Researcher: The target is acetolactate synthase from Opitutaceae, possibly a single domain of it: MAPALEPSHGHAAKAVLELRVRNHPGTMSHITGLFARRAFNLEAIACAPVGDGATSAMLLLVANEPRLEQVVRQLERLYDVLSVRPRSDLTPEFFTRWIHDGGER

The starting design is a 93-residue minibinder: GASLLAANFDYVIWVPNKKAKKDPDLEEVSKNKKGKKLSKKQKKKIVKAAVKIIKEAFPSIDEKKLKKFLKRLAKRKNFMLERFNGGWLIAAQ

Backbone model:
């Protein structure tokens, strides 16, 4: 079978992860560091506060590659990460709408 | 740096730096020193730069709505634009 070049070789190579995180010093560094240490492409981040602001909703646009499930589990182990939900129902276009709405909704 | 990644940023947008081409406006605004209060002029430059950066990463984004959001963000505490991890970080508290 011809290799379906994974979307990492084209447009559909991206996945959206929805996180809930504590709004603490170092949260962003720990998340980005995880991707950097694994040489895992992180394509975008958008984050906005939830409720009283002690926690935030965060979207990650990441490479859709075989290691993704492992990365999800590692993210879940970070102290400041409360939950991680892969969102196969979302596209990069949802990410842009979420950005310019500022997470108001 | 640690201030970019500091706690208390309520809003964060990070996008990769896909274009290798230097942009003098981006270089100027990205050199703002940590801890300095931004002038209105500096905030306008950062908003303009952020719109350019984000639209480059997401060409289909509604520029008018994006600019409106970024202007609201610029009124918040510690509004900033900085190079981070091979990309651009736009943040505010």
């Amino acid at each position: 079978m011809a290799p379906a070049l994974e979307p990492s070789h084209g447009h559909a190579a991206k996945a959206v992860l929805e996180l809930r995180v504590r709004n603490h010093p170092g949260t962003m560094s720990h998340i980005t560091g995880l991707f950097a240490r694994r040489a895992f492409n992180l394509e975008a981040i958008a984050c906005a506060p939830v409720g009283d602001g002690a926690t935030s909703a965060m979207l990650l646009l990441v490479a859709n590659e075989p290691r993704l499930e492992q990365v999800v589990r590692q993210l879940e182990r970070l102290y400041d990460v409360l939950s991680v939900r892969p969102r196969s129902d979302l596209t990069p276009e949802f990410f842009t709408r979420w950005i310019h709405d500022g997470g108001e909704r | 740096g640690a201030s970019l990644l500091a706690a208390n940023f309520d809003y964060v947008i990070w996008v990769p730096n896909k274009k290798a081409k230097k942009d003098p406006d981006l270089e100027e605004v990205s050199k703002n020193k940590k801890g300095k209060k931004l002038s209105k002029k500096q905030k306008k430059k950062i908003v303009k730069a952020a719109v350019k950066i984000i639209k480059e990463a997401f060409p289909s984004i509604d520029e008018k709505k994006l600019k409106k959001f970024l202007k609201r963000l610029a009124k918040r505490k510690n509004f900033m634009l900085e190079r981070f991890n091979g990309g651009w970080l736009i943040a505010a508290q």

Where do they meet?

Modeller: The binder's first strand pairs with the target strand at I45 and C47. On one side lie target N23, P25, M28, S29 and T32; on the other, the target helix bearing F95, T96, I99 and H100. Every structure and binding change here is computed from modelled interfaces, not measured. Substitutions are always in the binder, and the residues they contact belong to the target.

Researcher: Binder L5 rests on target S29, and Y11 on A48 and P49. What do L5→A and Y11→K do?

Modeller: Predicted affinity falls. The pose shifts, with A5 against M28 and K11 against G102 and G103. Lysine may suit the nonpolar A48–P49 patch poorly, though the substitutions aren't separated.

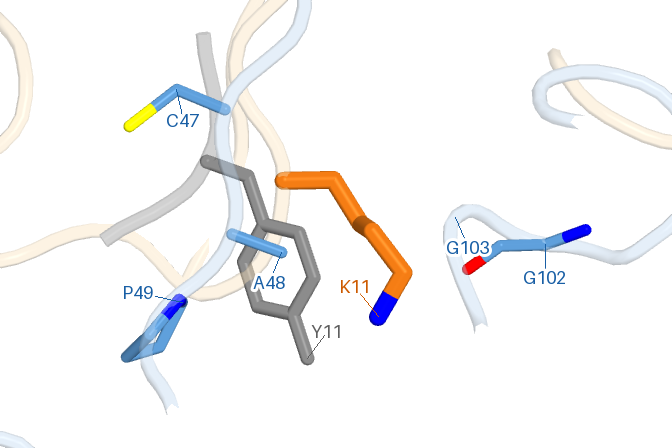
Y11→K near target A48, P49 and G102, with the old side chain gray, the new one orange and target residues blue. These views use one predicted model apiece and draw its polar contacts as dashes; a bond that most other predictions lack is treated as absent in the text.

Researcher: Next are A7→H, Y11→L and I13→L. The old residues touch P25, the A48–P49 patch and I99, respectively.

Modeller: The prediction is about level, so the start remains the working design. H7 grazes P25, L11 meets A48 and G103, and L13 lies against A46 and I99. Leucine plausibly preserves the hydrophobic character of both strand positions.

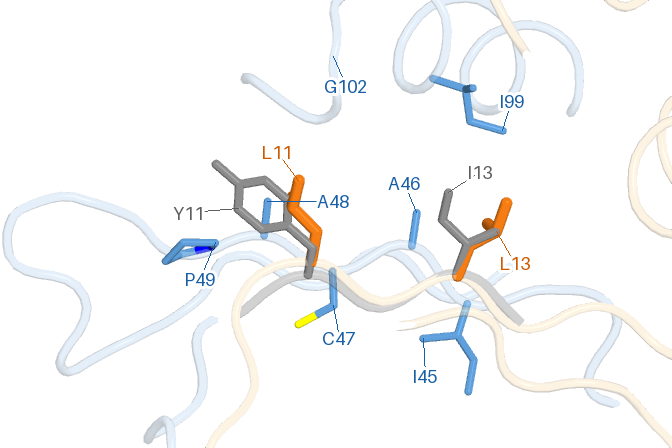
Y11→L and I13→L beside target A46, A48, P49 and I99.

Researcher: What about A7→L, next to target P25, with I13→E, next to I99?

Modeller: That variant scores far below the start and has no reliable modelled pose. Burying a carboxylate against I99 would be costly, which is a possible cause.

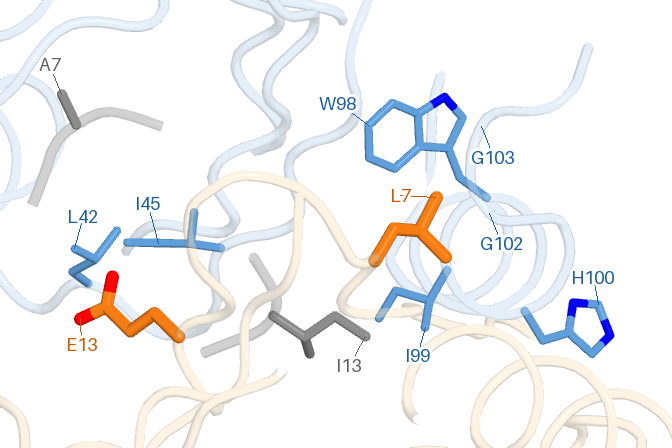
A7→L and I13→E laid onto the earlier design's pose, with target I45, W98 and I99.

Researcher: Binder D10 hydrogen-bonds to N23 and touches P49, F58 sits among target A44, L61, F95 and T96, and K65 leans on H100. How do D10→A, F58→W and K65→R fare?

Modeller: They are predicted to destabilize the complex greatly. A10 loses the hydrogen bond, W58 trades target L61 for P92, and R65 keeps H100. The missing bond or an oversized ring in that hydrophobic pocket could be responsible.

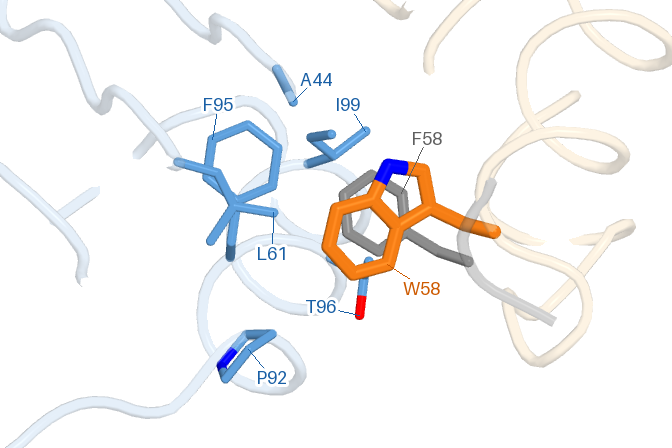
F58→W among target A44, L61, P92, F95 and T96.

Researcher: Take Y11→N, I61→T and K65→A. Binder Y11 covers A48 and P49, I61 touches T96 and H100, and K65 also touches H100.

Modeller: Predicted affinity falls sharply, and the binder cannot be placed with confidence. All three remove nonpolar surface, so the combined loss of packing may be too much.

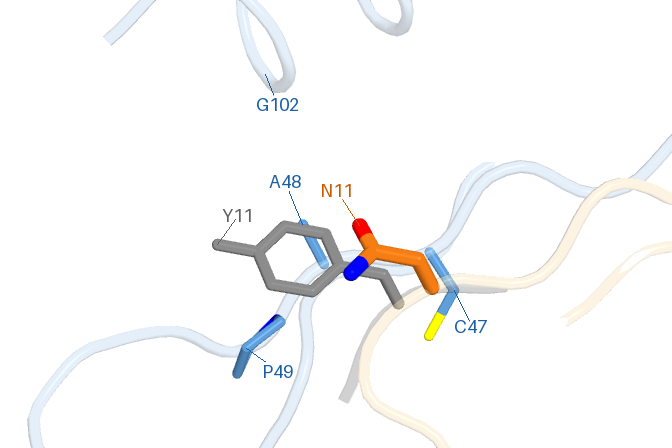
Y11→N beside target C47, A48 and P49.

Researcher: And W14→N, L66→T and R72→K? W14 spans target L42 through I45 and pairs with the I45 backbone. L66 brushes I99 and H100, while R72 has no stable partner.

Modeller: This comes out far behind in the prediction, again without a dependable pose. Losing the broad tryptophan ring from the paired strand is the likeliest explanation.

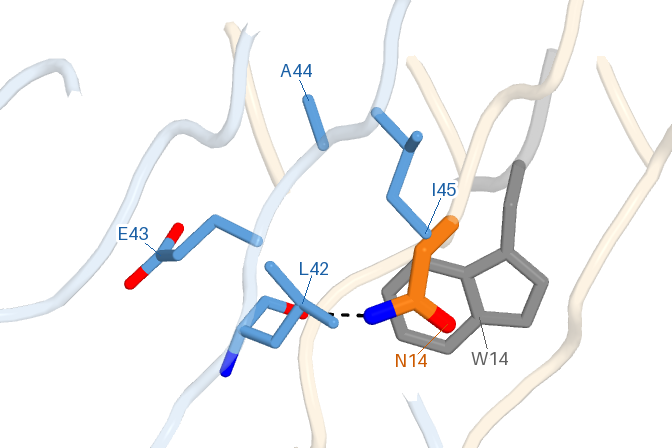
W14→N against target L42, E43, A44 and I45.

Researcher: Now L5→A, V12→T, R72→K and F84→H. L5 touches S29, V12 touches M28 and pairs with C47, R72 is free, and F84 lies on T32.

Modeller: Predicted affinity rises, and this becomes the working design. T12 keeps valine's contacts, A5 lets go of the target, and K72 skims G102 and E104. H84 meets S29 and hydrogen-bonds to T32, while binder K18 gains a salt bridge to E43 and N85 reaches T32. Histidine plausibly suits those hydroxyl-bearing residues, but no substitution is isolated.

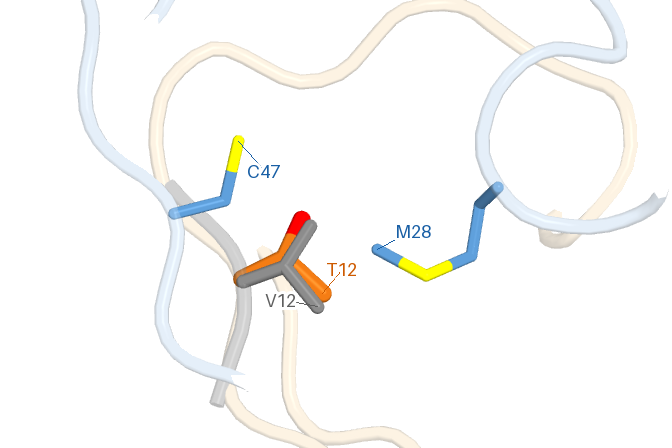
V12→T beside target M28 and C47.

Researcher: What follows from N8→Y, F58→M, I61→M and L66→F? N8 touches N23 and P25, F58 fills its pocket, I61 meets T96 and H100, and L66 grazes I99 and H100.

Modeller: The variant scores far below the working design. Y8 adds H24, and M61 and F66 both reach I99, but M58 retains only F95, and binder W14 loses A44. Flexible methionine probably fills the pocket less well than phenylalanine.

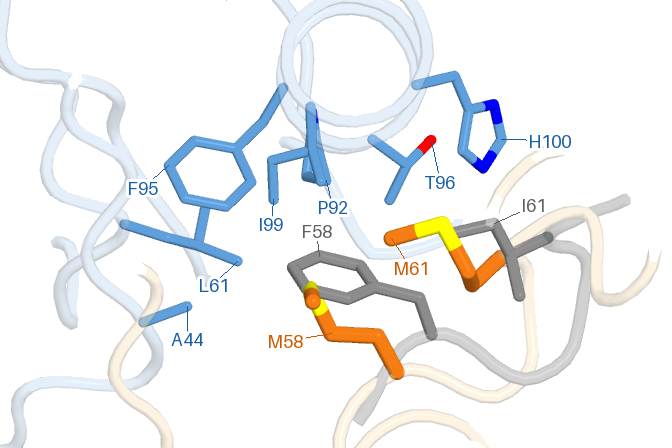
F58→M and I61→M near target A44, L61, F95, T96 and I99.

Researcher: Consider Y11→D, K18→A, I61→V and D62→E. Y11 lies on A48 and P49, K18 bridges to E43, I61 touches T96 and H100, and D62 holds H100 through a backbone hydrogen bond.

Modeller: It comes out behind in the prediction. The pose moves, D11 forms a salt bridge with R105, and the E43 bridge disappears. V61 adds I99 and E62 keeps H100, but binder T12 loses M28 and F58 loses T96. The new charge pair apparently cannot repay those losses.

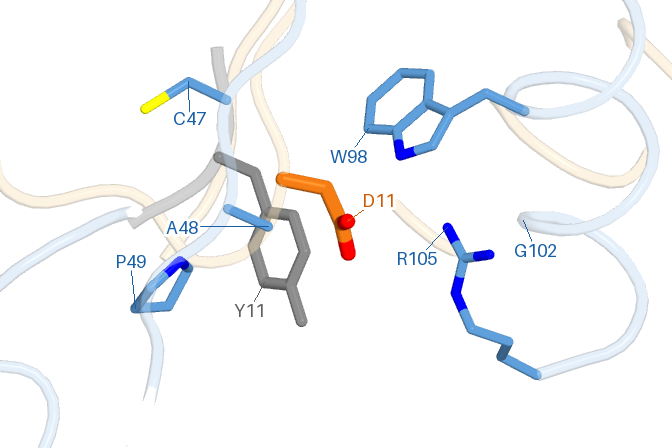
Y11→D near target A48, P49 and R105.

Researcher: How about A5→L, F9→M, I61→P and K72→R? A5 has no lasting contact, F9 skims N23, I61 rests on T96 and H100, and K72 brushes G102 and E104.

Modeller: Predicted affinity drops steeply. L5 gains M28 and a backbone bond to G26, while M9 and R72 remain marginal. P61 scarcely reaches T96, which binder F58 also loses. Proline may distort the loop that carries both residues.

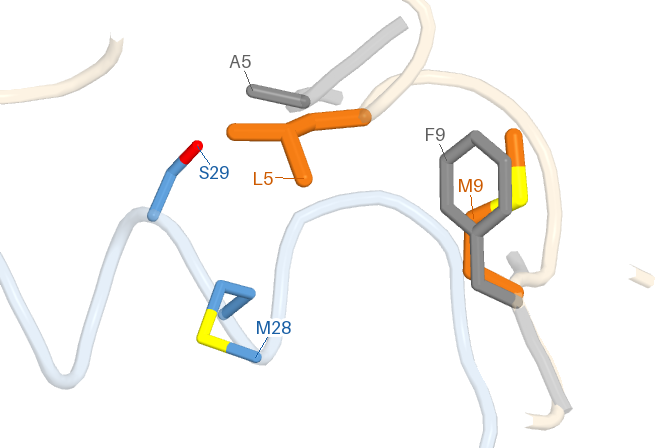
F9→M and A5→L with target M28 and S29.

Researcher: Binder I13 sits on I99, and H84 touches S29 and hydrogen-bonds to T32. What do I13→R and H84→M give?

Modeller: The pair is predicted to destabilize the complex. R13 lies along A46, W98 and I99 and bonds to the W98 backbone, but binder Y11 leaves A48 and P49. M84 touches M28 and S29 and loses T32. Either a charge in hydrophobic surroundings or the lost hydrogen bond could account for it.

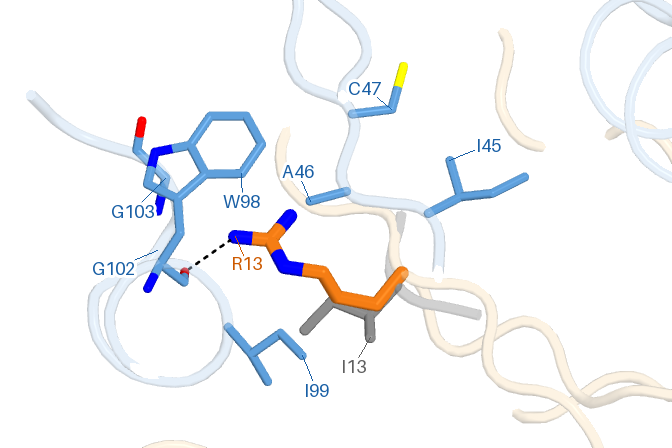
I13→R among target A46, W98 and I99.

Researcher: Then N8→L and Y11→D, where N8 contacts N23 and P25, and Y11 contacts A48 and P49?

Modeller: That scores far below the working design, with no trustworthy pose. It fits position 11 disliking charge, although L8 may contribute.

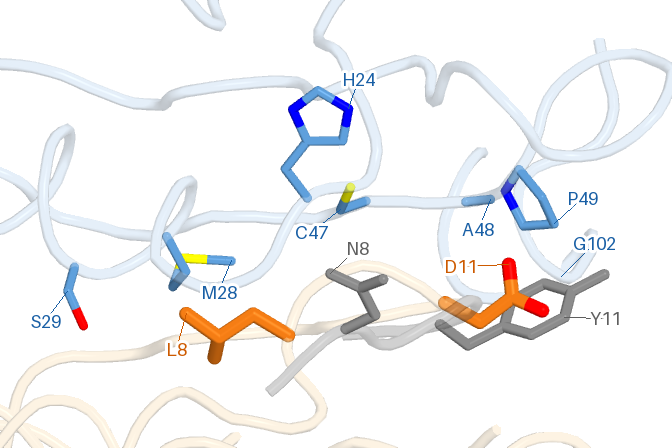
N8→L and Y11→D laid onto the earlier design's pose, with target H24, A48 and P49.

Researcher: Binder A6 just reaches P25, and P16 rests on E43. What happens with A6→D and P16→R?

Modeller: They are predicted to stabilize the complex, and both enter the working design. D6 hydrogen-bonds to S29 and makes a backbone bond with G26. R16 lies on L42 and forms both a backbone bond and a salt bridge with E43. Unlike proline, arginine has a backbone NH to donate, so it probably extends the strand pairing while matching the charge.

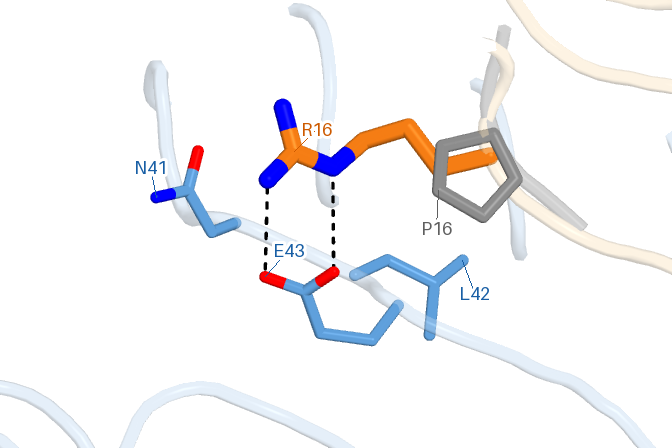
P16→R beside target N41, L42 and E43.

Researcher: Next come Y11→I, I53→V and I61→V. Y11 covers A48 and P49, I53 is off the interface, and binder I61 now touches T96, I99 and H100.

Modeller: This comes out ahead in the prediction and takes over as the working design. I11 only lightly touches C47 through P49, W98 and G102. V53 stays clear, V61 keeps the same partners, and binder L66 settles onto I99. The contacts explain little, though isoleucine's preference for strands may help.

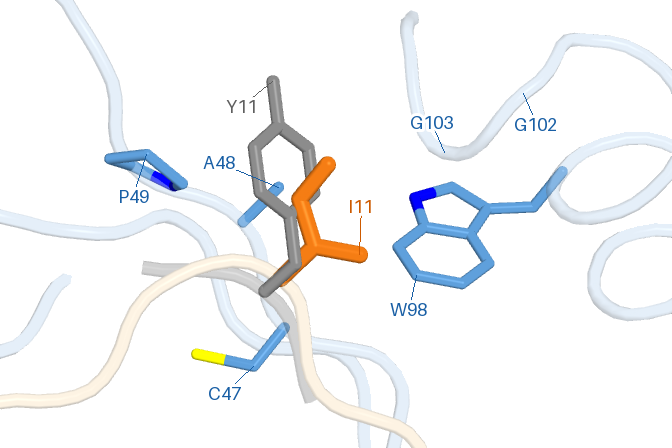
Y11→I among target C47, A48, P49 and W98.

Researcher: What of A5→T, D6→F and V15→L? In this design A5 makes a backbone bond to S29, D6 only grazes P25, G26 and S29, and V15 skims E43 and A44.

Modeller: Predicted affinity falls. T5 moves to P25, L15 meets A44, and F6 nestles among N23, T27, M28, C47 and M58. However, binder W14 and K18 both lose E43. Accommodating the ring may cost contacts farther along the strand.

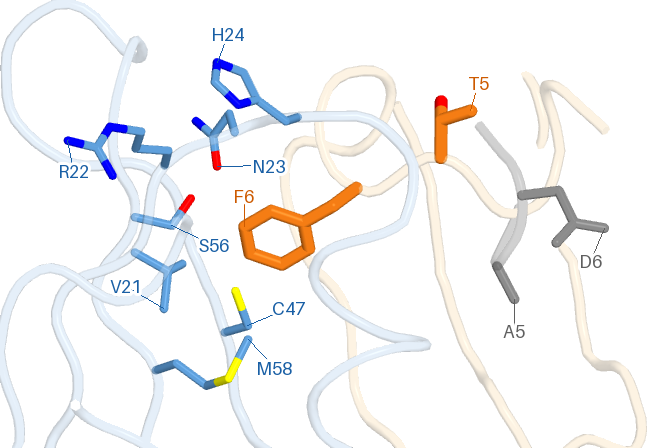
D6→F and A5→T near target N23, C47 and M58, with the old binder laid onto the new pose.

Researcher: And I11→Y with F69→Y? I11 has those light contacts around A48, and F69 lies across W98, I99, G102 and G103.

Modeller: The variant scores below the working design. Y11 regains A48 and P49, but Y69 keeps only I99 and G102, and binder D62, L66 and H84 lose packing on H100, I99 and S29, respectively. The added bulk may unsettle the fit against the target helix.

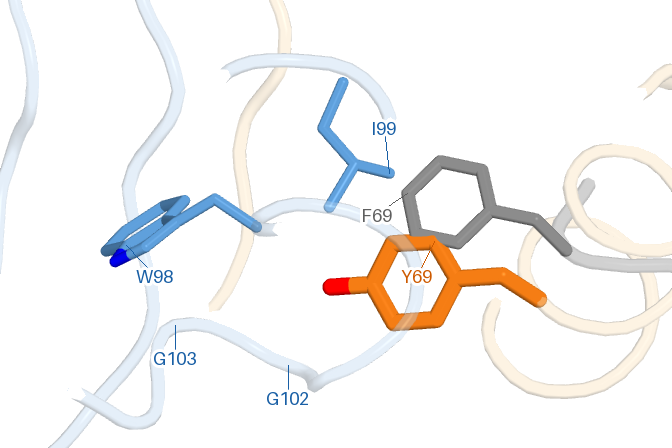
F69→Y beside target W98, I99, G102 and G103.

Researcher: Binder N8 brushes N23 through P25, F9 touches C47 and makes a backbone bond to N23, and I13 rests on I99. How do N8→Y, F9→L and I13→V compare?

Modeller: Predicted affinity is essentially unchanged, and the working design stays. Y8 lies on N23, L9 keeps the backbone bond and shifts to M28, and V13 turns to W98, while binder L66 loses I99. These hydrophobic exchanges seem roughly equivalent.

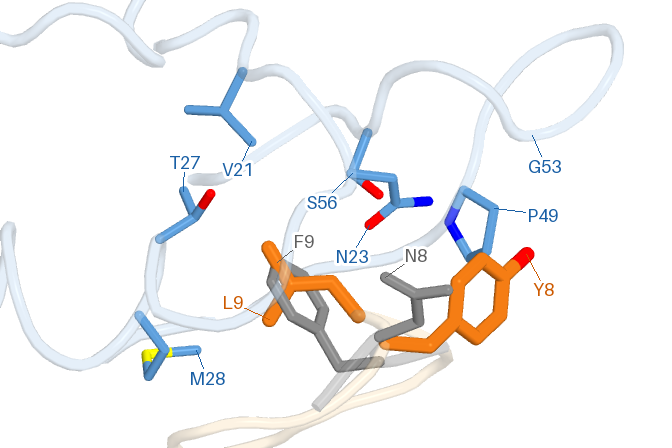
F9→L and N8→Y near target N23, T27 and M28.

Researcher: Take D6→A, I11→Y, R16→P and S60→E. D6 and I11 touch the target lightly, R16 grips L42 and E43, and S60 hydrogen-bonds to E93.

Modeller: It lands far behind in the prediction. A6 stays marginal and Y11 covers A48, P49 and G103. P16 loses both the backbone bond and the salt bridge to E43, while E60 loses the E93 bond and may be repelled by that acid. Those polar losses probably matter.

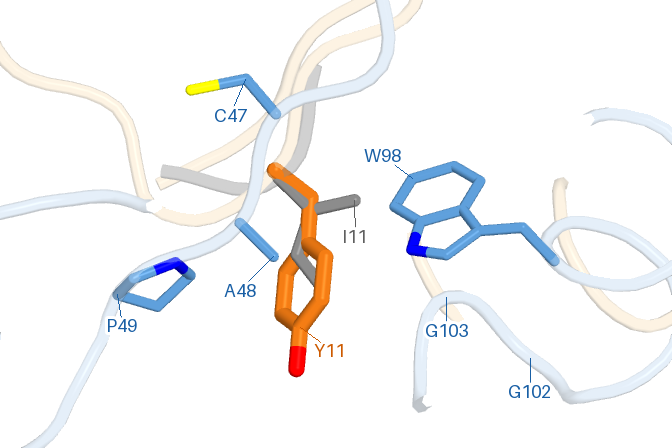
I11→Y among target A48, P49, W98 and G103.

Researcher: What about F69→A and N85→Y? F69 covers W98, I99, G102 and G103, and N85 hydrogen-bonds to T32.

Modeller: They are predicted to destabilize the complex. A69 touches only H100, and binder L66 loses I99. Y85 spreads over T32, G33 and A36 without the hydrogen bond, which apparently fails to make up for the missing phenyl ring.

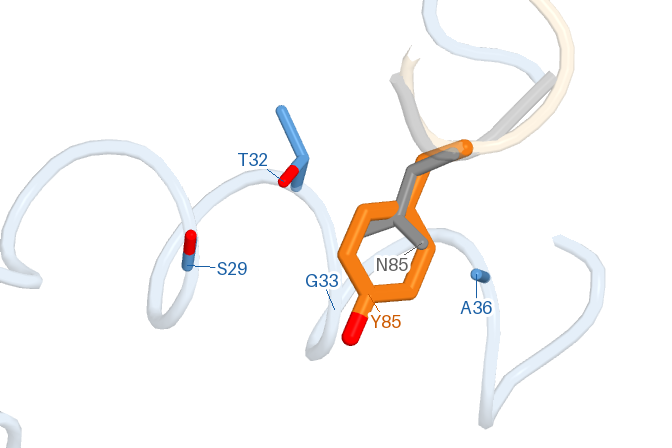
N85→Y beside target T32, G33 and A36.

Researcher: Which design is best overall?

Modeller: The one carrying L5→A, A6→D, Y11→I, V12→T, P16→R, I53→V, I61→V, R72→K and F84→H. It scores far above the start, with a confidently predicted interface: GASLADANFDITIWVRNKKAKKDPDLEEVSKNKKGKKLSKKQKKKIVKAAVKVIKEAFPSVDEKKLKKFLKKLAKRKNFMLERHNGGWLIAAQ

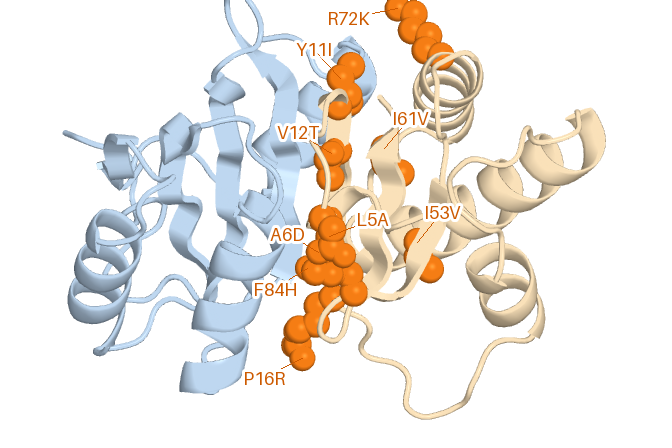
The final complex, with the target pale blue, the binder pale orange and side chains that differ from the start as orange spheres.

Researcher: So what does this target want from a binder?

Modeller: The predictions favor a strand paired with target C47, I45 and E43 through binder T12, W14 and R16, with a broad aromatic at 14 and positive charge near E43. Binder positions 11 and 13 suit aliphatic side chains. F58 fills the pocket of target A44, L61 and F95, while binder V61, L66 and F69 cover I99. At the polar edges, binder H84 and N85 hydrogen-bond to T32, and S60 to E93.

Since substitutions always came in groups, each preference is an inference. The predictions disfavor charge at binder 11 or 13, proline at 16 or 61, shrinking W14, and replacing F58 or F69. They also caution against adding contacts in one place at the expense of existing packing and hydrogen bonds elsewhere.